# Designing a nanobody against a DUF6883 protein

The target is a bacterial DUF6883 domain-containing protein.

Target sequence: MKLPNAHLAVVEREKITGYLLNTEHLYGASKARFFSQFGFRSTDWETMVQALREHGQHYEVSRTRETFFGPRFEVDGELNTPDGRAPRVRTVWQLDHGEVAPRLITAYPYRG

Starting nanobody, numbered sequentially along the chain: QVQLQESGGGLVQAGGSLRLSCAASGITIKLYLLAWYRQTPGKQRERIAIIGYRDRTEYVDSVKGRFTISRDDAKNTMYLQMNSLIPEDTAVYYCNLIDEALGELGQFWGRGTQVTVSS

Structure prediction before any mutation:
């Protein structure tokens, strides 16, 4: 199956600038170093938003699990990167109760 | 260093109101789920209110309609407005931040503030 309503997927700016590309984040620093190495920059956060949305739209859901706030969906595949190397990543999405658009929770390298 | 500091607790008569604040330093609350817990002696700490994505809130039945959780991301502070207090609300109140991606491993707790409601 595909990510539900994948064409509406949301990636918040703060998820990019405050977490996935924030090398000073308490828990996300290694993810930030990873994504920065492939050419993503906080000053051009929109490029990463587009890449993550495309990732969530192009691949099938590999795992679904329920959470208190709604179901989570894991999507695995190559991420388009500014430097063209296209590493495999997992994106994790949540469809919060009462929302129609899945939103990005996190992303990290994942080779399966 | 992450610190969460609750304030606004104290002694209040039944029927009264208090507003608890939780100010965060060393961490930005915008990316977290935010909750208030309370604990009475001899009982487990219970979550009484939570605020999440797009300020959606949930409450336990015992406080619904009387308590309101809110957040001010610009001030890096969350609040609990407590109205129509009853003696059963007497407890230590804790603020709690939870990283959605990490769950229990990404939690932070305040030191707690005592609320005492006299009859």
């Amino acid at each position: 199956m595909k990510l539900p309503n994948a064409h509406l997927a949301v990636v918040e700016r703060e998820k990019i600038t405050g977490y996935l590309l924030n090398t000073e984040h308490l828990y996300g620093a290694s993810k930030a170093r990873f994504f920065s190495q492939f050419g993503f920059r906080s000053t051009d956060w929109e490029t990463m938003v587009q890449a993550l949305r495309e990732h969530g739209q192009h691949y099938e859901v590999s795992r679904t699990r329920e959470t208190f706030f709604g179901p989570r969906f894991e999507v695995d595949g190559e991420l388009n990167t500014p430097d063209g190397r296209a590493p495999r990543v997992r994106t994790v999405w949540q469809l919060d109760h009462g929302e129609v658009a899945p939103r990005l929770i996190t992303a990290y390298p994942y080779r399966g | 260093q992450v610190q969460l500091q609750e304030s606004g607790g104290g002694l209040v008569q039944a029927g009264g109101s208090l507003r608890l604040s939780c100010a965060a330093s060393g961490i930005t609350i915008k990316l977290y789920l935010l909750a208030w817990y309370r604990q009475t002696p001899g009982k487990q700490r219970e979550r009484i209110a939570i605020i999440g994505y797009r300020d959606r809130t949930e409450y336990v039945d015992s406080v619904k309609g009387r308590f309101t959780i809110s957040r001010d991301d610009a001030k890096n502070t969350m609040y609990l407005q407590m109205n129509s207090l009853i003696p059963e609300d007497t407890a230590v109140y804790y603020c709690n931040l939870i990283d959605e991606a990490l769950g229990e491993l990404g939690q932070f707790w305040g030191r707690g503030t005592q609320v005492t409601v006299s009859s």

All structures and binding changes here are computed predictions, not measurements.

## Binder E100 and the surface around target R103

Q: Does Y32->D + I50->L + Y53->R + E100->D in the binder weaken or strengthen its association with the target?

A: It greatly weakens predicted association, so the starting design stays. Originally, binder E100 forms a salt bridge with target R103, and binder Y53 packs against that same arginine. A shorter acid and a new positive charge could both upset this arrangement, but the candidate has no reliable pose to inspect.

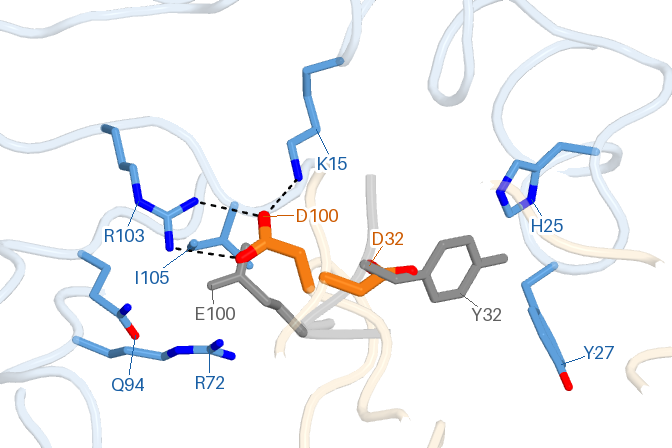
E100->D and Y32->D, with old side chains gray and new ones orange, near target Y27, R72 and R103 in blue. Only one of the repeated predictions is pictured each time, with dashes for its possible hydrogen bonds; the text counts only contacts that most of the models share.

Q: Tell me plainly whether L31->F + Y53->K + E100->R helps or harms binding.

A: It harms predicted binding badly and is dropped. Binder L31 had rested on target E14 and G18, and the new contacts are uncertain. Lysine and arginine both bring positive charge toward target R103, so repulsion is a plausible cause.

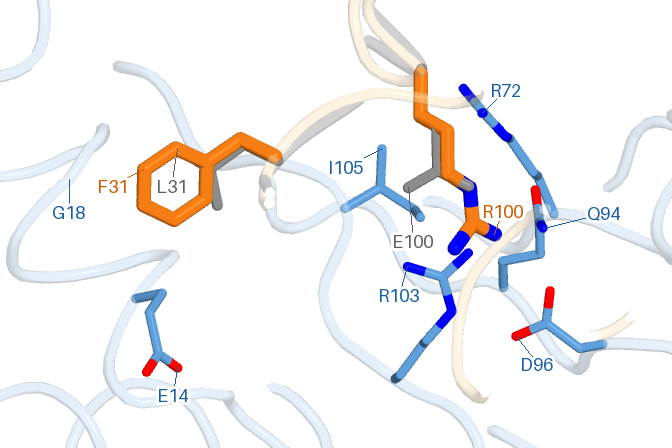
E100->R and L31->F, laid onto the earlier pose, near target E14, G18 and R103.

Q: Could you say whether R54->Y + E100->W is favourable for binding?

A: No, it is predicted to be highly unfavourable and is not kept. The changes remove the charges pairing binder R54 with target E99 and binder E100 with target R103. Neutral aromatic rings cannot replace salt bridges, which may be why no convincing complex emerges.

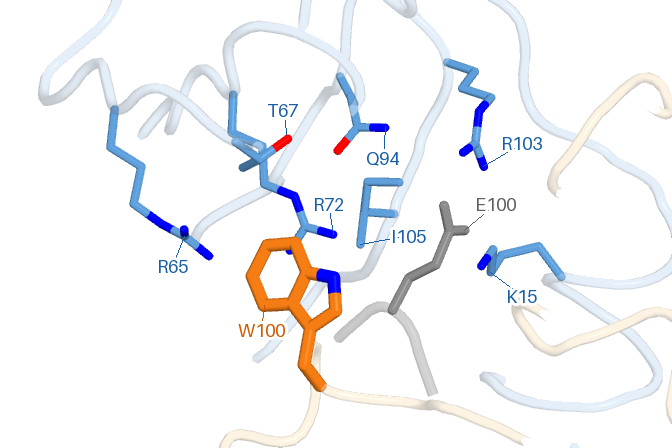
E100->W, laid onto the earlier pose, near target K15, R72, R103 and I105.

## CDR1 and the neighbouring loops

Q: Would L31->H + I50->Y + Y53->N + F108->M be a gain or a loss for binding?

A: A predicted loss, so the starting design remains. Binder H31 packs against target G18 and H25, and binder Y50 still meets target F69. Binder N53 hydrogen-bonds to target E12 but covers less surface than tyrosine, while binder M108 only grazes target L26 and Y27, where phenylalanine had packed. The lost packing may outweigh the new contacts.

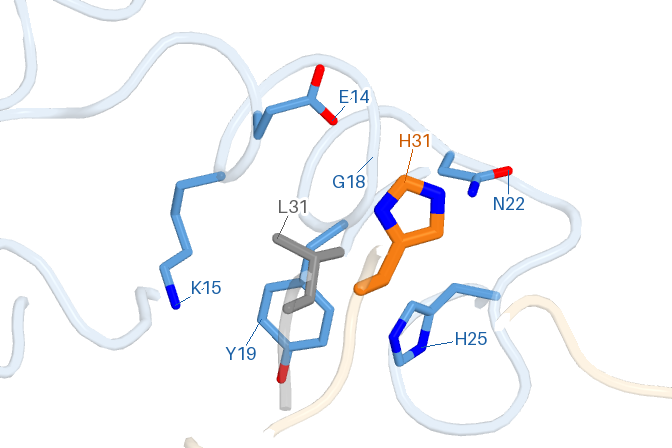
L31->H beside target E14, G18 and H25.

Q: Does L31->N + Y32->W + L105->A weaken or strengthen the association?

A: It strengthens it in the model, giving the best design so far. Binder W32 packs against target Y27, which the tyrosine had only brushed, and binder Y53 gains a hydrogen bond to target E12. These gains may offset the packing lost at binder positions 30 and 31. Binder L105 had little contact to lose.

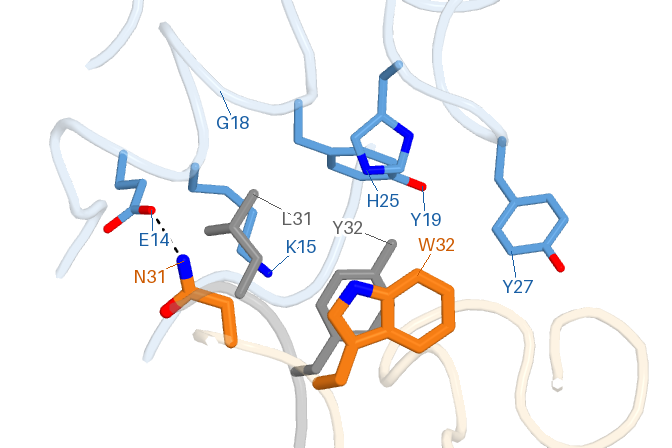
L31->N and Y32->W near target E14, G18, H25 and Y27.

## The CDR3 tip near target T106

Q: Does N31->Y + R54->T + A101->V + L102->G help or harm binding?

A: It severely harms predicted binding and is discarded. Before the changes, binder A101 sits against target T106, binder L102 against target Y27, and binder R54 pairs with target E99. Valine may crowd the tip while glycine and threonine give up contacts, though no dependable pose confirms this.

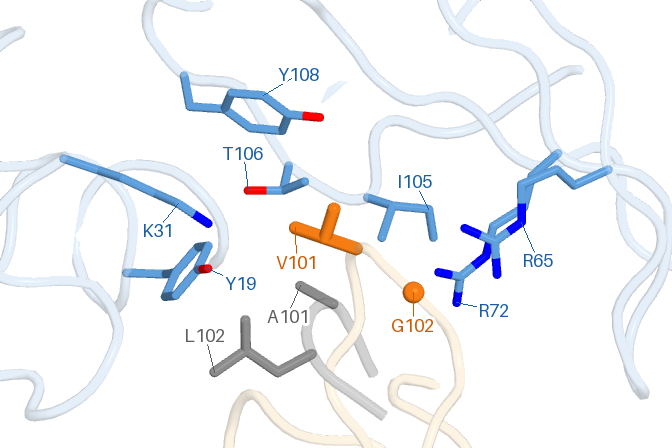
A101->V and L102->G near target R72, I105 and T106.

Q: Is N31->Y + R56->N + D99->F + A101->Y favourable for binding?

A: No, the prediction is strongly unfavourable, and the candidate is dropped without a trustworthy pose. It removes the salt bridge from binder R56 to target E99, and puts large rings where binder D99 meets target Y27 and binder A101 meets target T106. Crowding is again a reasonable guess.

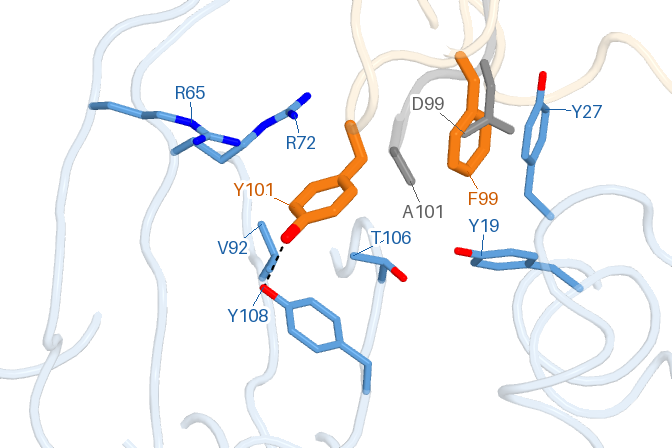
A101->Y and D99->F near target Y19, Y27, R72 and T106.

## CDR2 and the region around target E12

Q: Would W32->Y + Y53->D + E58->F be a gain or a loss?

A: A large predicted loss, so the best design so far stands. In that design, binder W32 meets target Y27, binder Y53 meets target E12 and R103, and binder E58 lies on target F68 and F69. The candidate alters all these patches and cannot be placed reliably, leaving the cause open.

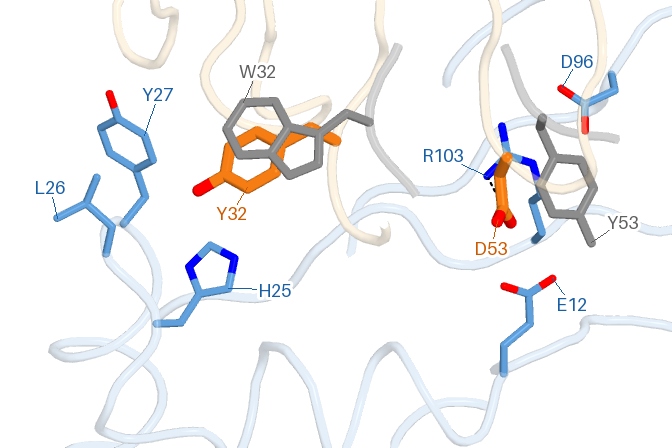
Y53->D and W32->Y near target E12, Y27 and R103.

Q: Does Y53->T + R54->H + Y59->D + Q107->H weaken or strengthen the association?

A: It weakens modelled association and is set aside. The small binder T53 loses the tyrosine's packing and its hydrogen bond to target E12, and binder H54 lacks the salt bridge to target E99. A new backbone hydrogen bond from binder H107 to target Y27 apparently cannot compensate. Binder position 59 makes no lasting contact either way.

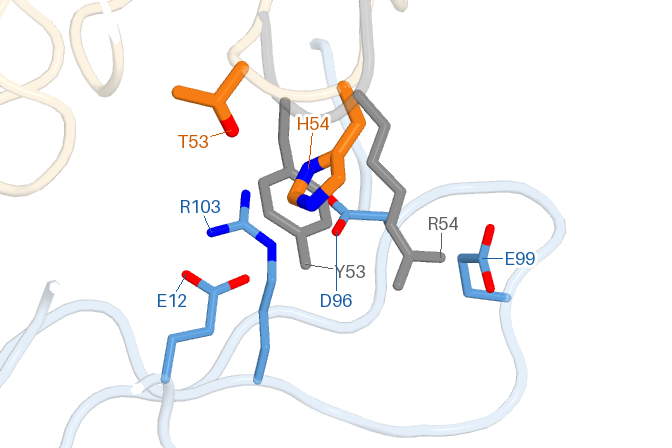
Y53->T and R54->H near target E12, D96, E99 and R103.

Q: Tell me plainly whether W32->Y + Y53->D + E58->F + Q107->E helps or harms binding.

A: It helps predicted binding and becomes the best design so far. Binder Y32 now lies along target H25, L26 and Y27, hydrogen-bonding to the leucine's backbone. Binder D53 forms a salt bridge with target R103, despite the like charge of nearby target E12, and binder F58 offers an aromatic partner to target F68 and F69. The salt bridges to target E99 disappear.

Only Q107->E separates this candidate from the rejected W32->Y + Y53->D + E58->F, so it makes the difference in this background. The contacts do not explain why, since either side chain only skims target Y27.

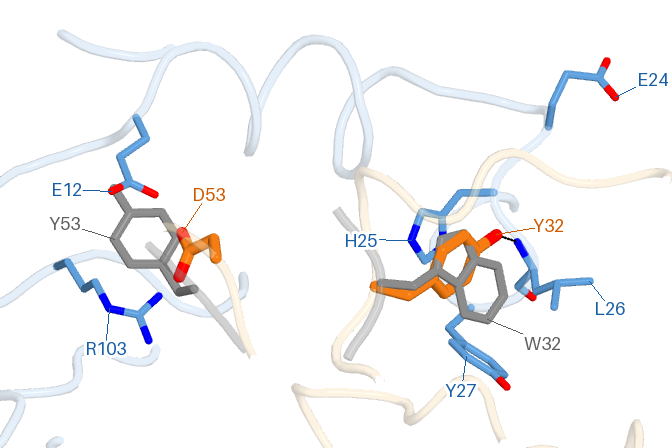
Y53->D and W32->Y, with the old binder laid onto the new pose, near target E12, L26, Y27 and R103.

## The target loops bearing Y27 and F69

Q: Could you say whether N31->D + L97->G + E107->Y is favourable?

A: No, it is computed to be very unfavourable and is not kept. Binder N31 had hydrogen-bonded to the backbone of target G18, and aspartate lacks its donor group. Glycine may also loosen the backbone through which binder L97 bonded to target Y27. Both ideas are inferences, as the new pose is unresolved.

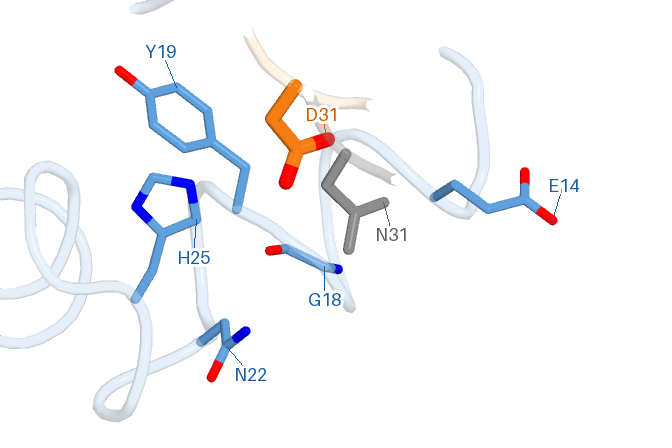
N31->D beside target E14, G18 and H25.

Q: Would I50->L + G103->D be a gain or a loss?

A: A predicted gain, and both changes carry forward. Binder L50 packs against target F69, where isoleucine had also reached target F68, and binder position 103 has no stable contact before or after. Binder R56 gains a salt bridge to target E12, which may contribute, but the changed residues' own contacts offer no explanation.

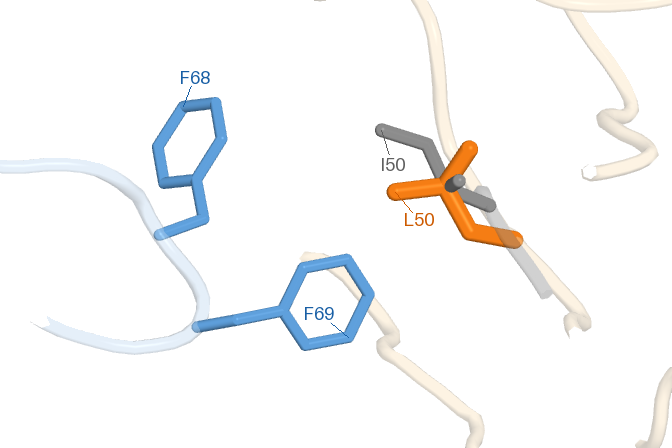
I50->L beside target F68 and F69.

Q: Does D55->G + L97->E weaken or strengthen the association?

A: It weakens it sharply in the model and is rejected. Binder E97 packs against and hydrogen-bonds to target Y27, replacing the leucine's backbone bond. Binder position 55 makes no lasting contact, yet its neighbour R56 switches from target E12 to target E99. A flexible glycine may let CDR2 rearrange.

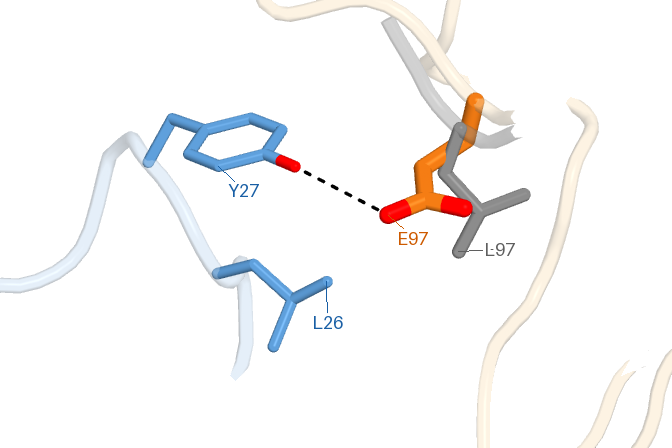
L97->E beside target L26 and Y27.

Q: Does L34->M + L97->E + A101->G + L102->I help or harm binding?

A: It helps predicted binding and becomes the best design so far. Binder E97 hydrogen-bonds to target Y27 and packs against both it and target L26. Binder V2 and E107 gain contacts with the same loop. Binder G101 gives up packing on target T106 but keeps its backbone bond to target R72, while binder M34 and I102 make little or no contact.

L97->E also appears in the preceding loss, so its companions evidently matter, and it cannot take the credit alone.

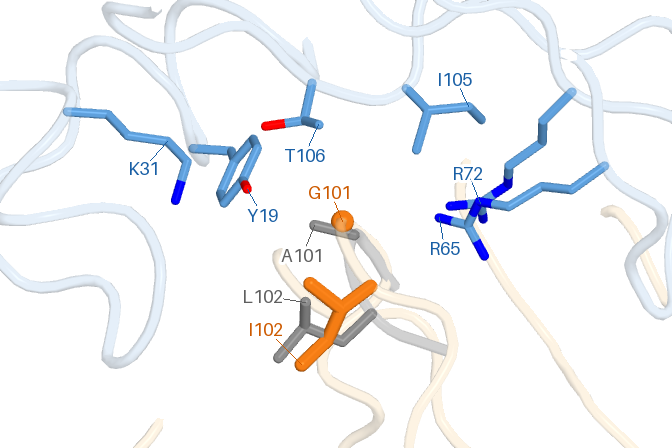
A101->G and L102->I near target R65, R72 and T106.

## The charged contacts of CDR2 and CDR3

Q: Is N31->T + F58->I + D99->L + E100->T favourable for binding?

A: No, it is predicted to be highly unfavourable and is dropped. Binder E100 had bridged to target K15 and R103, which neutral threonine cannot do. The other changes disturb residues resting on target G18, Y27, F68 and F69. With no credible pose, the blame cannot be divided.

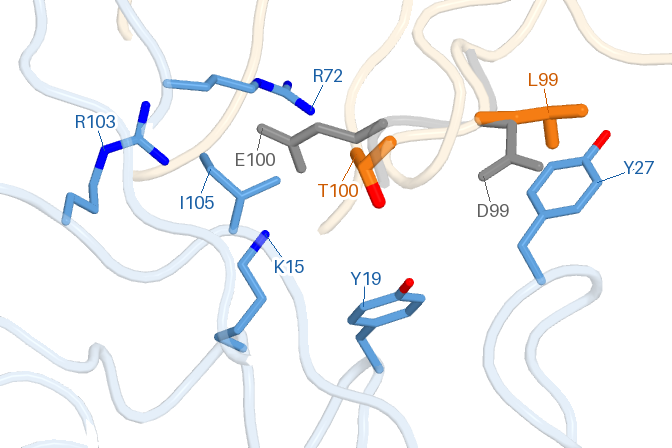
E100->T and D99->L, laid onto the earlier pose, near target K15, Y27 and R103.

Q: Would N31->L + D53->Y be a gain or a loss?

A: A predicted loss, so these starting residues are not restored. Binder L31 keeps the backbone bond to target H25 but loses the packing on target G18. Binder Y53 settles against target E12 and R103, while binder R54 loses its salt bridges to target E12 and E14. The ring may displace that arginine, costing more than it gains by removing an acid near target E12.

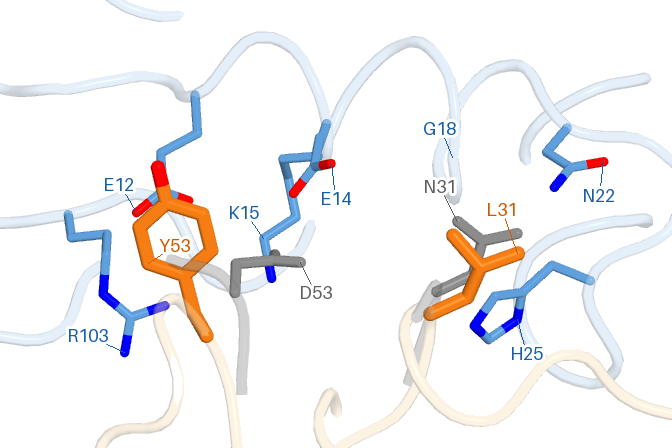
D53->Y and N31->L near target E12, E14, G18 and R103.

Q: Does R56->E + G101->S + G106->L + E107->R weaken or strengthen the association?

A: It greatly weakens predicted association and is not adopted. Binder R56 had paired with target E12, so a glutamate there probably turns attraction into repulsion. The other changes could disturb the backbone bonds from binder G101 to target R72 and from binder E107 to target Y27, though the model finds no clear placement.

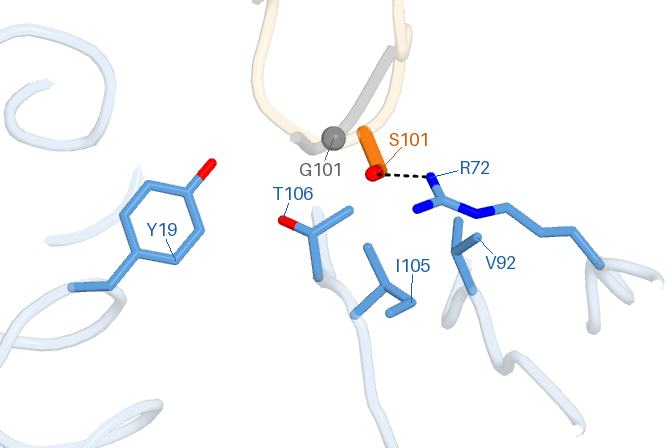
G101->S near target R72, I105 and T106.

## The whole interface

The best design overall is the one completed by L34->M + L97->E + A101->G + L102->I. Its interface is modelled with confidence, and it is predicted to bind far better than the start.

Final sequence: QVQLQESGGGLVQAGGSLRLSCAASGITIKNYLMAWYRQTPGKQRERIALIGDRDRTFYVDSVKGRFTISRDDAKNTMYLQMNSLIPEDTAVYYCNEIDEGIDEAGEFWGRGTQVTVSS

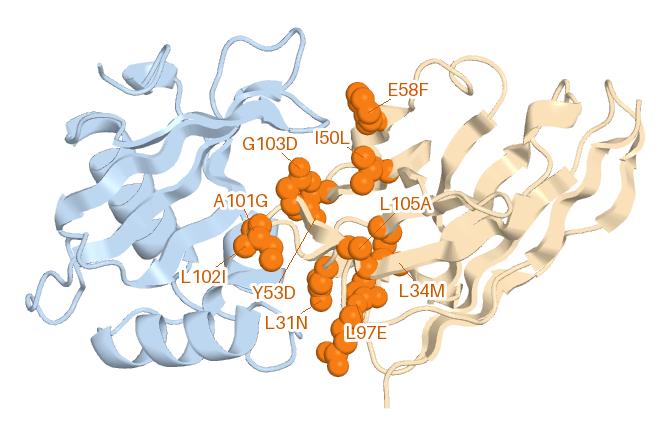
The final complex, with the target pale blue, the binder pale orange and side chains that differ from the start as orange spheres.

The predictions favour a binder that surrounds target L26 and Y27 with both packing and hydrogen bonds. Binder Y32 and E97 supply both, supported by D99, the backbone of E107 and the hydrophobic V2, I27 and F108. Nearby, the small polar binder N31 fits against target G18 and H25. Target F68 and F69 take hydrophobic partners in binder L33, L50 and F58.

On the charged surface, the predictions favour glutamate at binder position 100, facing target K15 and R103, and arginines at binder positions 54 and 56, facing the acidic patch at target E12. They also favour alanine or glycine at binder position 101, beside target R72.

They argue against replacing binder E100 or those arginines, placing a positive charge at binder position 53, making binder position 99 hydrophobic, or enlarging binder position 101 beyond alanine. Each of these warnings rests on combined changes, so the effect of any one may depend on its neighbours.